Researcher: The target is an ArnR1-like winged helix-turn-helix domain-containing protein from a marine sediment metagenome, possibly just one domain of it.

Target sequence: MRDYLEHRSVENLVWHYQDALIRIKEGENATDLLPARVRRRLISLGIIRLGVGSPRSFVLTKKGREILAEETKDRIPGGPSPR

Starting antibody Fv: VH: EVKLEESGGGLVQPGGSMKLSCAASGFTFSNFAFNWVRQSPEKGLEWVAEIDSKKYNSAIYYAESVKERFTILRDDSKSSVYLQMNSLRAEDTGIYYCSRIPPGGYGIKPDDAEVWGAGTTVTVSS VL: DIQMTQSPTSLSASVGETVTITCRTSENKFAAITWYQQKQGKSPQVLVYNADRLADGVPSRFSGSGSGTQYSLKINSLQPEDFGTYYCQHLTRTTSTFGGGTKLEIK

A model of the two together, with the target as the first chain:
């Protein structure tokens, strides 16, 4: 596998990890929800960054929130996107 | 209403000691971390110290410029944060603010917003 | 330590103009960025946190942007009440650093 992370568009990556990203948006810790390579890739793509608050955790950027909202606009609450 | 009130500032000679207090009200004190930040005309705003909430074992961080001279403390039973300052120098002169740090995580809820006190002035002069 | 370079140091502009204040960091170390407004005689107040999220109650004419080592605060359609000093802050897991400040005077 030519790394899935390096081969996929940012939109596909956000869609693939949408459940974790929604939970991060709601306050859960990214370290507990995403593998380290995925966190690194999402940081490099500008989807997440370190947030304020104590203890420090990663939060969605404006770009991340916008892409997540677009990729999940048809989501049924509690279910995966049909994509 | 969320309030932070600093006290304990004043005039002190170089090499002296002083203890600042920050009294908090209007929120559940134990849920929050706190900063001390100081301000002077020469340096503007300068972070001094942070103490985490009791939930996170009250972890403590210091700016390098004050490490080993200053001690940050919290007393949750009195809803107060303290800054013990020893071996004071002229460069420690400034207005000292206490601020409430929101719980970590995603967004900041309005009730958890960062709040600052009005400050207390410390003057270190001969 | 992370160094913050904030520019301009001072700025004079008319009501209704748009201004931009910039902060550069010496390193990109997974830091959070906060923008503060401080009016004379008052403590700082948060305008923007996490680089681009507007604090509750802050007018929408304020916005933050940036990534990596450069961040900006933009104020559209300046109002008389926007006079004061603006600071950026770079927070890492264990440290915090403020920019030197920008004094904004309204003509």
């Amino acid at each position: 596998m030519r790394d899935y992370l390096e081969h996929r568009s940012v939109e596909n990556l956000v869609w693939h990890y949408q459940d974790a990203l929604i939970r991060i948006k709601e306050g859960e810790n990214a370290t507990d929800l995403l593998p380290a390579r995925v966190r690194r890739r999402l940081i490099s793509l500008g989807i997440i960054r370190l947030g304020v608050g104590s203890p420090r955790s990663f939060v969605l950027t404006k770009k991340g929130r916008e892409i997540l909202a677009e990729e999940t606009k048809d989501r049924i609450p509690g279910g995966p996107s049909p994509r | 209403e969320v309030k932070l009130e600093e006290s304990g500032g004043g005039l002190v000679q170089p090499g002296g000691s002083m203890k600042l207090s920050c009294a908090a009200s209007g929120f559940t004190f134990s849920n929050f971390a706190f900063n001390w930040v100081r301000q002077s005309p020469e340096k503007g705003l300068e972070w001094v110290a942070e103490i985490d909430s009791k939930k996170y074992n009250s972890a403590i961080y210091y700016a390098e410029s004050v490490k080993e001279r200053f001690t940050i403390l919290r007393d949750d039973s009195k809803s107060s944060v303290y800054l013990q300052m020893n071996s004071l120098r002229a460069e420690d002169t400034g207005i000292y603010y206490c601020s409430r740090i929101p719980p970590g995580g995603y967004g900041i809820k309005p009730d958890d917003a960062e709040v600052w006190g009005a400050g207390t002035t410390v003057t270190v002069s001969s | 330590d992370i160094q913050m370079t904030q520019s301009p140091t001072s700025l004079s502009a008319s009501v209704g103009e748009t201004v931009t204040i910039t902060c550069r960091t010496s390193e990109n170390k997974f830091a959070a960025i906060t923008w503060y407004q401080q009016k004379q005689g008052k403590s700082p107040q948060v305008l923007v946190y996490n680089a681009d999220r507007l604090a509750d109650g802050v007018p929408s004419r304020f916005s933050g942007s940036g990534s990596g080592t450069q961040y900006s605060l933009k104020i559209n359609s300046l109002q008389p009440e926007d006079f004061g000093t603006y600071y950026c802050q770079h927070l890492t897991r264990t440290t915090s650093t403020f920019g030197g400040g920008t004094k904004l005077e309204i003509k």

Where is the site?

Modeller: It centres on the target's Val52 to Arg56 loop and adjoining strands, with Lys25, Lys62 and Arg65 on nearby helices. Numbering runs sequentially along each chain. All structures and binding effects here are computed, not measured.

Researcher: Heavy-chain Ile101 rests on target Gly53 and Ser54, heavy-chain Pro102 bonds to Ser54's backbone, and light-chain Phe30 touches target Ile43. Does heavy-chain Ile101Ser/Pro102Thr with light-chain Phe30Val bind more tightly or loosely?

Modeller: More loosely, by prediction, with no reliable placement. Lost nonpolar surface and loop rigidity may both matter.

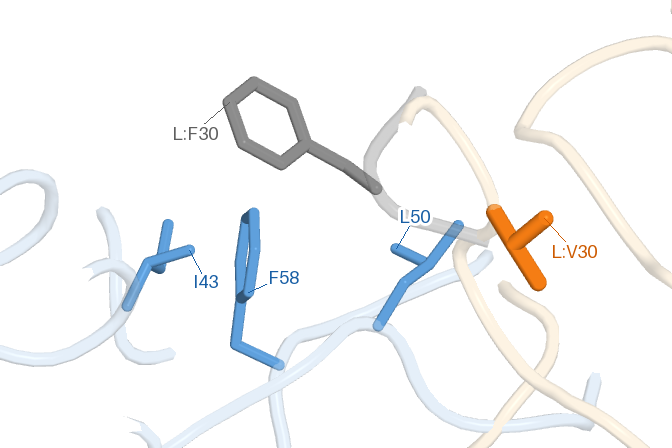
Light-chain Phe30Val, overlaid on the earlier pose, with the old side chain gray, the new orange, and target Ile43, Leu50 and Phe58 blue. These views use one predicted model apiece and draw its polar contacts as dashes; the text goes by what most predictions agree on, which may be fewer bonds.

Researcher: Heavy-chain Ile108 grazes target Val52. Is the binder improved by Ile108Arg?

Modeller: It appears not; predicted binding worsens and the pose is uncertain. Another positive charge probably suits this basic site poorly.

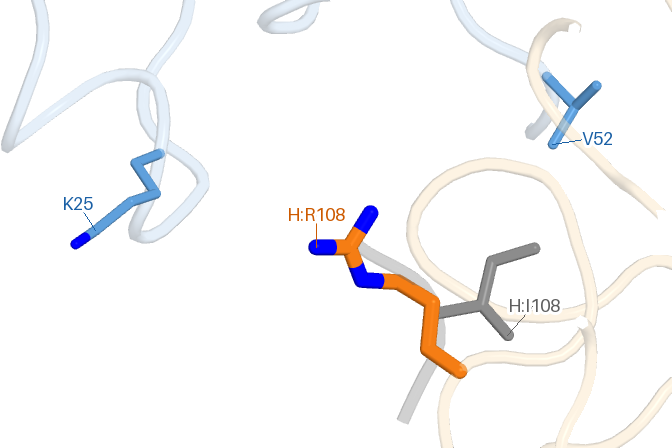
Heavy-chain Ile108Arg, overlaid on the earlier pose, with target Lys25 and Val52.

Researcher: Heavy-chain Ala33 just reaches target Ser54. Is Ala33Gly a help, a hindrance or neither?

Modeller: A predicted help, making this the current lead. Glycine still only brushes Ser54, but backbone hydrogen bonds shift: heavy-chain Ser53 gains one to Ser54, heavy-chain Gly104 loses its own, and light-chain Phe30 gains one to target Leu50. Removing the methyl may let the target loop settle.

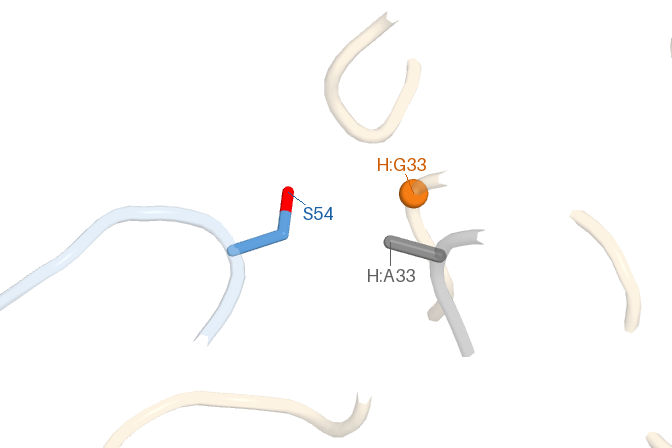
Heavy-chain Ala33Gly with target Ser54.

Researcher: Heavy-chain Gly104 skims the target loop, light-chain Phe30 meets target Ile43 and Leu50, and light-chain Arg53 grazes target Arg65. Is heavy-chain Gly104His with light-chain Phe30Pro/Arg53Phe tighter or looser?

Modeller: Tighter in the prediction, so all three carry forward. The histidine makes little contact, the proline sits on target Phe58, and the phenylalanine covers target Thr61, Lys62 and Arg65. Replacing like-charge repulsion with packing plausibly helps, though no substitution is isolated.

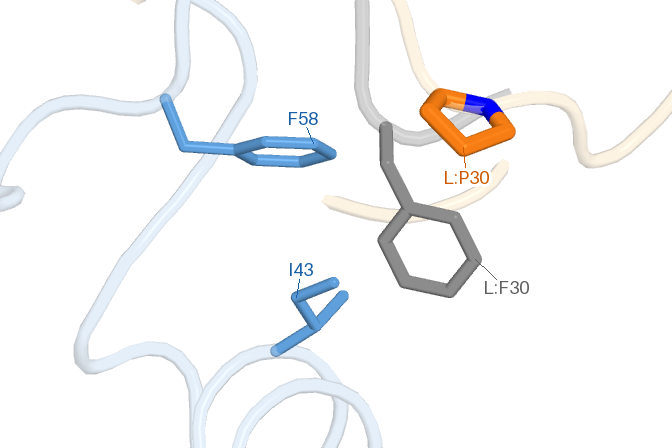
Light-chain Phe30Pro with target Ile43 and Phe58.

Researcher: Heavy-chain Asp52 hydrogen-bonds to target Ser54, while heavy-chain Asp112 has no lasting contact. Does Asp52Tyr/Asp112Glu improve on the current lead?

Modeller: It appears not; predicted binding worsens sharply. Without a dependable pose, contacts cannot say why.

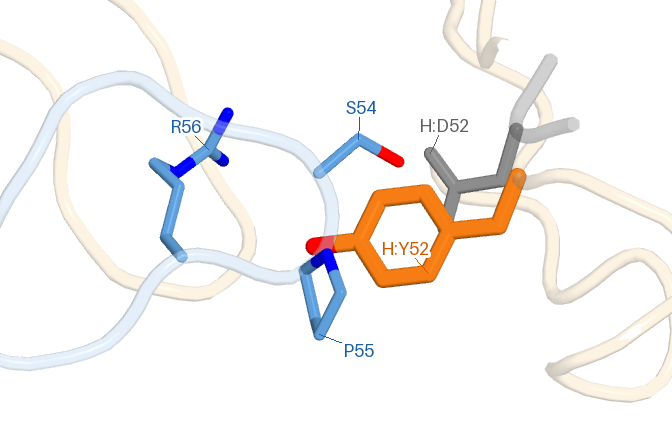
Heavy-chain Asp52Tyr with target Ser54, Pro55 and Arg56.

Researcher: What is your verdict on that pair plus light-chain Ile33Phe, at another position without steady contact?

Modeller: A predicted hindrance against the current lead, though a smaller one. Heavy-chain Tyr52 lies on target Pro55, and heavy-chain Gly105 loses its backbone bond to target Val52. The other two new residues stay off the target, so any effect is presumably indirect.

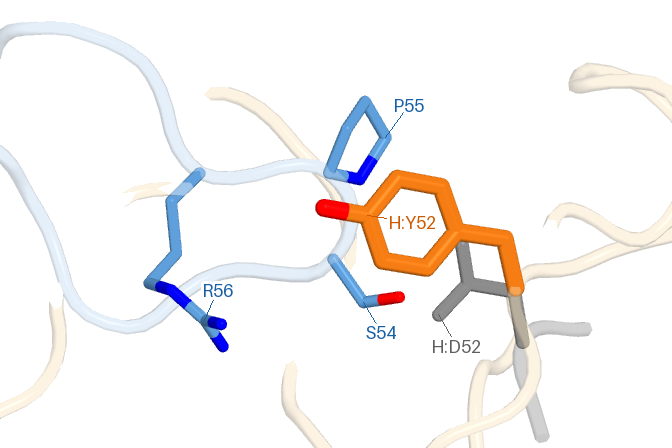
Heavy-chain Asp52Tyr in this design, with target Ser54, Pro55 and Arg56.

Researcher: Heavy-chain Ile101 lies on target Gly53 and Ser54, heavy-chain Gly107 brushes target Arg65, and light-chain Phe53 covers that helix. Which way does heavy-chain Ile101Trp/Gly107Tyr with light-chain Phe53Asp move binding?

Modeller: Toward much looser, as modelled. The aspartate pairs with Arg65, but the tryptophan only skims the loop and the tyrosine finds no steady partner. One salt bridge seemingly cannot repay the lost packing.

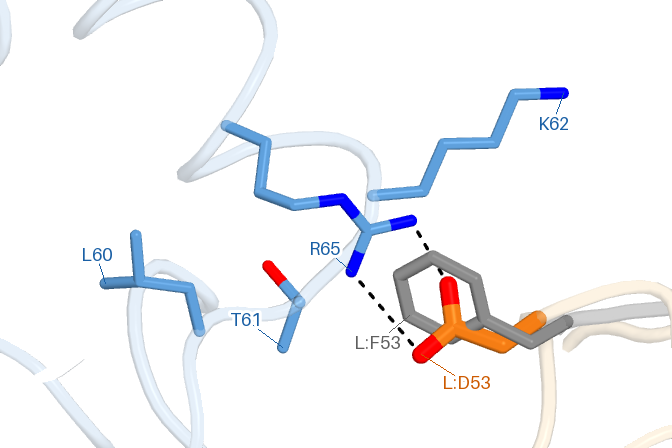
Light-chain Phe53Asp with target Leu60, Thr61, Lys62 and Arg65.

Researcher: Does heavy-chain Asp52Tyr/Gly107Asp, replacing the Ser54 hydrogen-bond partner and the glycine near Arg65, improve things?

Modeller: It appears so in the prediction, and this becomes the current lead. The tyrosine rests on target Pro55, and the aspartate forms a salt bridge with target Arg65 while light-chain Phe53 stays. The tyrosine is therefore tolerable, casting suspicion on heavy-chain Asp112Glu in the earlier designs.

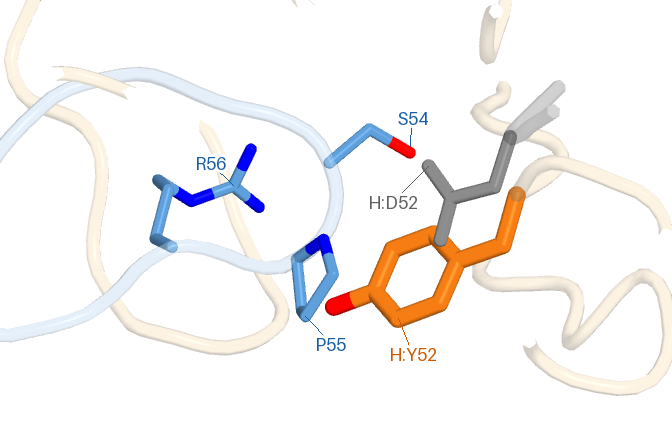
Heavy-chain Asp52Tyr in this pairing, with target Ser54, Pro55 and Arg56.

Researcher: Heavy-chain Gly33 is just within reach of target Ser54, and light-chain Ala31 of target Arg49 and Leu50. Does heavy-chain Gly33Leu with light-chain Ala31Phe help or hinder?

Modeller: It is a large predicted hindrance. The leucine presses on Ser54, which heavy-chain Ile101 no longer packs against, and the phenylalanine adds little. Crowding is a likely cause.

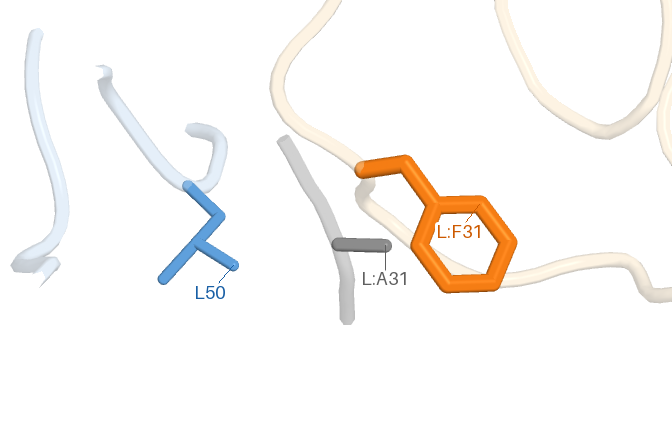
Light-chain Ala31Phe with target Leu50.

Researcher: Heavy-chain Tyr106 lies on target Glu26 and Gly27, bonding to Glu26's backbone. Is heavy-chain Ile101Val/Tyr106Phe with light-chain Phe53Asp, which also alters the loop and helix packing, tighter or looser?

Modeller: Looser, the model says. Valine keeps the loop contacts, while phenylalanine meets target Lys25 and Glu26 without the hydrogen bond. The new aspartate takes target Arg65 and heavy-chain Asp107 loses it, suggesting the acids compete.

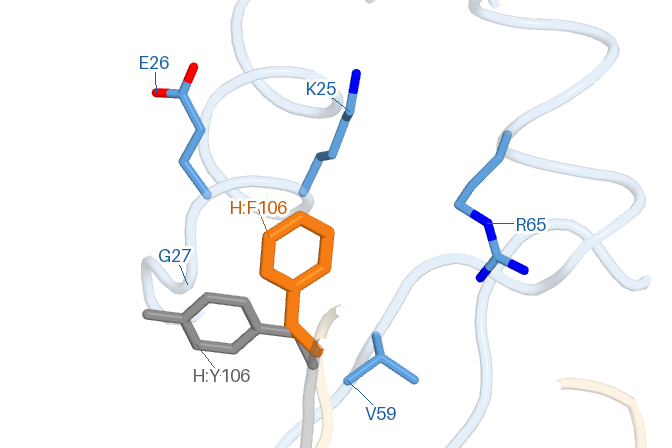
Heavy-chain Tyr106Phe with target Lys25, Glu26, Gly27, Val59 and Arg65.

Researcher: Heavy-chain Tyr52 touches target Pro55, heavy-chain Tyr106 touches target Glu26 and Gly27, and light-chain Arg93 meets target Leu50 and Arg56. Is heavy-chain Tyr52Leu/Tyr106Ile with light-chain Arg93Leu an improvement?

Modeller: It appears so computationally, giving a new current lead. Heavy-chain Leu52 covers target Ser54 and Pro55, the isoleucine moves to target Val59, and light-chain Leu93 adds packing on Arg56. Heavy-chain Glu50 also gains a hydrogen bond to Ser54. Snugger packing and one fewer positive charge may share the credit.

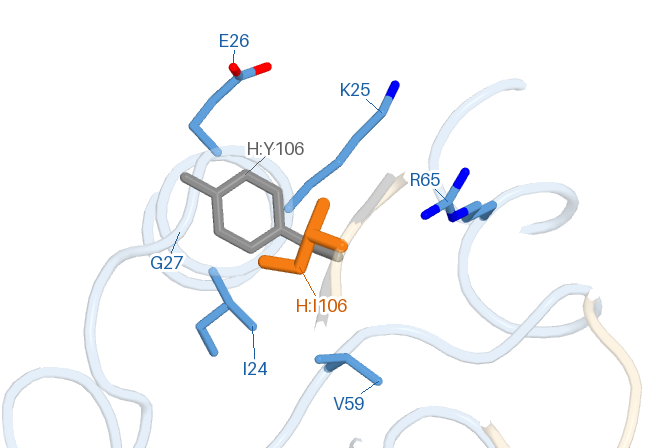
Heavy-chain Tyr106Ile with target Ile24, Lys25, Glu26, Gly27, Val59 and Arg65.

Researcher: Heavy-chain Glu50 holds target Ser54 and Arg56, light-chain Ala32 abuts target Gly51 and Val52, and light-chain Phe53 covers target Lys62 and Arg65. Your verdict on heavy-chain Glu50Arg with light-chain Ala32Glu/Phe53Leu?

Modeller: A major predicted hindrance, with no trustworthy pose. Arginine would turn a salt bridge into repulsion, and glutamate probably fits badly in alanine's small space.

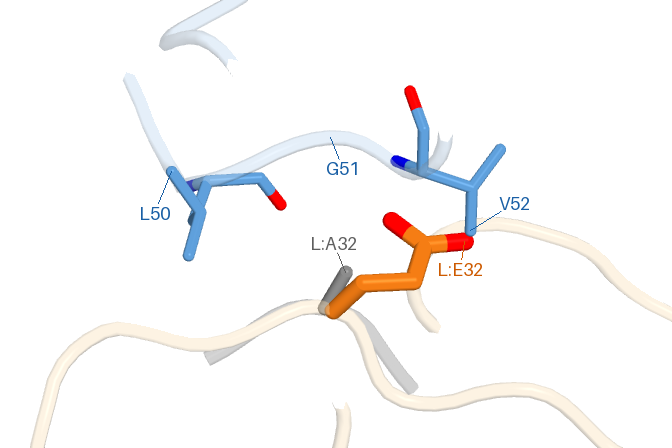
Light-chain Ala32Glu, overlaid on the earlier pose, with target Leu50, Gly51 and Val52.

Researcher: Light-chain Asp52 pairs with target Arg49 and touches target Lys62, light-chain Thr94 grazes target Arg56, and heavy-chain Ile101 remains on the loop. Does heavy-chain Ile101Met with light-chain Asp52Pro/Thr94Val tighten or loosen binding?

Modeller: It is expected to loosen it greatly. Methionine keeps only target Ser54, valine changes little, and proline makes no steady contact. The salt bridges to target Arg49 and Arg65 both vanish, probably outweighing new hydrogen bonds from heavy-chain His104.

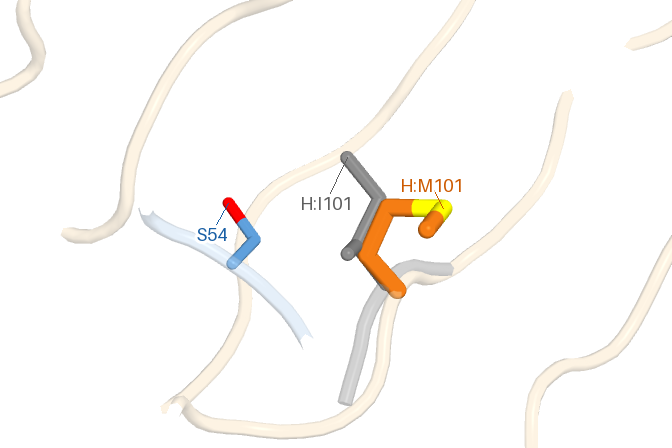
Heavy-chain Ile101Met with target Ser54, the old binder overlaid on the new pose.

Researcher: Heavy-chain Gly33 borders target Ser54, and light-chain Leu93 rests on target Leu50 and Arg56. Is heavy-chain Gly33Thr with light-chain Leu93Ile an improvement?

Modeller: It appears not; computed binding worsens. Threonine hydrogen-bonds to Ser54, but heavy-chain Glu50 and Ile101 lose their hold there, and the new isoleucine stops packing on Arg56. Again, a side chain at heavy-chain position 33 seems to intrude.

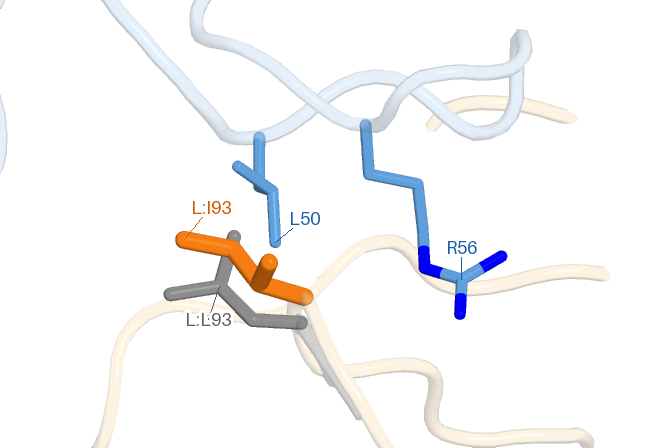
Light-chain Leu93Ile with target Leu50 and Arg56.

Researcher: Heavy-chain Tyr56 lies on target Pro55, while heavy-chain Asp107 and light-chain Asp52 pair with target Arg65 and Arg49. Is heavy-chain Tyr56Ser/Asp107Val with light-chain Asp52Gln a help or a hindrance?

Modeller: A large hindrance by prediction, and the pose is unresolved. Removing two salt bridges and an aromatic contact together is the likely cost.

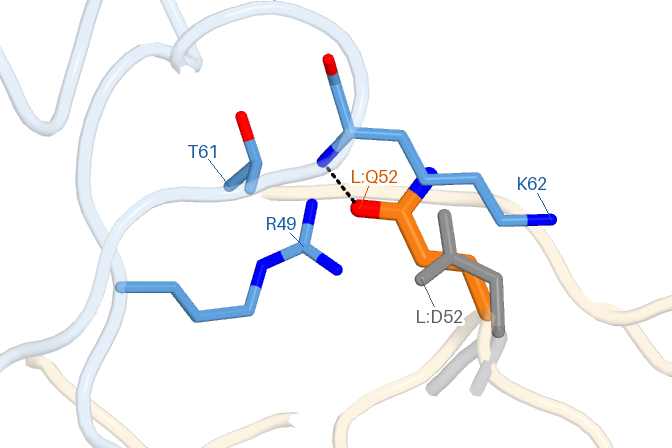
Light-chain Asp52Gln with target Arg49, Thr61 and Lys62.

Researcher: Heavy-chain Leu52 covers target Ser54 and Pro55, heavy-chain Ile106 target Val59, and light-chain Phe53 target Lys62 and Arg65. Is heavy-chain Leu52Val/Ile106Trp with light-chain Phe53Asp tighter or looser?

Modeller: Far looser, as modelled. Tryptophan reaches target Lys25, Val59 and Arg65, but valine loses Ser54, the new aspartate has no steady partner, and heavy-chain Asp107 loses its salt bridge. The larger ring may displace useful contacts.

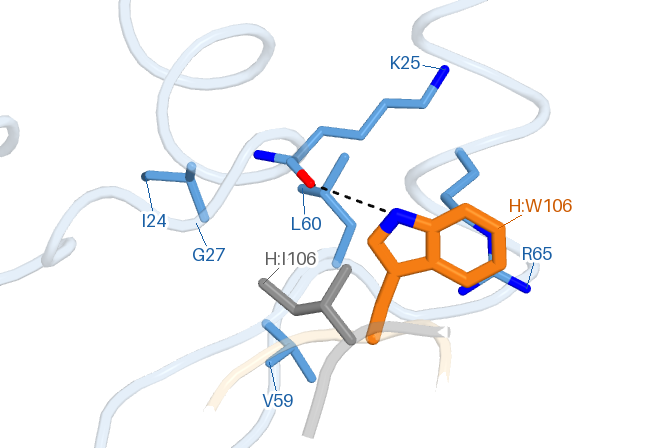
Heavy-chain Ile106Trp with target Ile24, Lys25, Gly27, Val59, Leu60 and Arg65.

Researcher: Light-chain Asn50 hydrogen-bonds with target Arg49 and Val52, and light-chain Leu91 leans on target Arg56. Does Asn50Phe/Leu91Gln improve the binder?

Modeller: It appears not; predicted binding drops steeply, with no clear placement. Phenylalanine cannot replace asparagine's side-chain hydrogen bond, and glutamine may weaken the nonpolar packing.

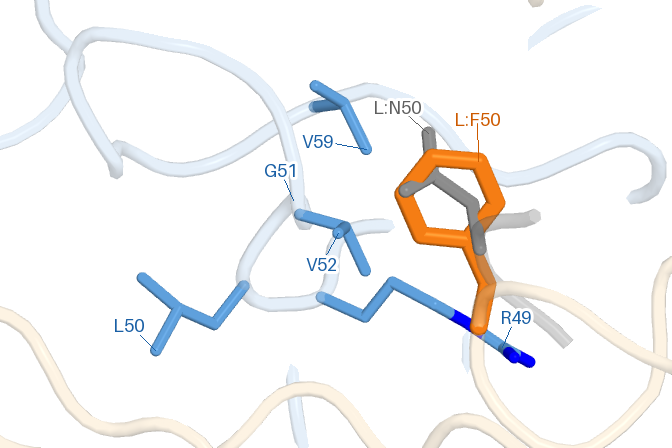
Light-chain Asn50Phe with target Arg49, Leu50, Gly51, Val52 and Val59.

Researcher: Which design is best overall?

Modeller: The one carrying heavy-chain Ala33Gly/Asp52Leu/Gly104His/Tyr106Ile/Gly107Asp and light-chain Phe30Pro/Arg53Phe/Arg93Leu. It is predicted to bind far better than the start, with a confidently modelled interface.

Final sequence: VH: EVKLEESGGGLVQPGGSMKLSCAASGFTFSNFGFNWVRQSPEKGLEWVAEILSKKYNSAIYYAESVKERFTILRDDSKSSVYLQMNSLRAEDTGIYYCSRIPPHGIDIKPDDAEVWGAGTTVTVSS VL: DIQMTQSPTSLSASVGETVTITCRTSENKPAAITWYQQKQGKSPQVLVYNADFLADGVPSRFSGSGSGTQYSLKINSLQPEDFGTYYCQHLTLTTSTFGGGTKLEIK

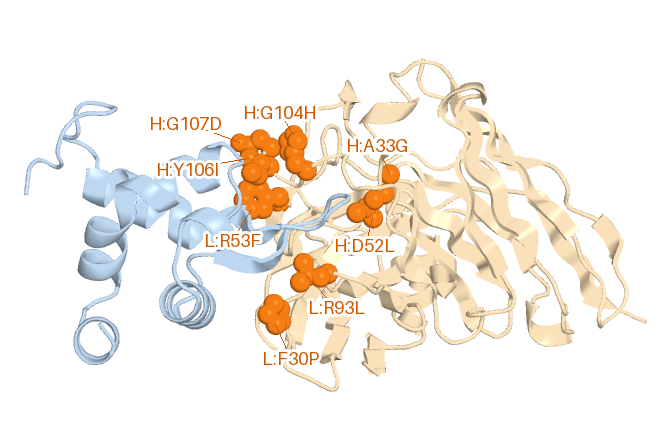
The final complex, target pale blue and binder pale orange, with side chains that differ from the start as orange spheres.

Researcher: What does this target want from a binder?

Modeller: The predictions favor an acid for each of three target arginines: heavy-chain Glu50 for Arg56, light-chain Asp52 for Arg49, and heavy-chain Asp107 for Arg65. Around the target loop, they favor room at heavy-chain Gly33 and light-chain Ala32, hydrogen bonding from light-chain Asn50, and packing from heavy-chain Leu52, Tyr56 and Ile101 and light-chain Leu91 and Leu93. Light-chain Phe53 covers the helix, while light-chain Pro30 and heavy-chain Ile106 meet the strand.

They disfavor added positive charge, bulk beside target Ser54, removal of the paired acids, and aspartate at light-chain position 53. Most substitutions came in groups, so these individual preferences remain inferences.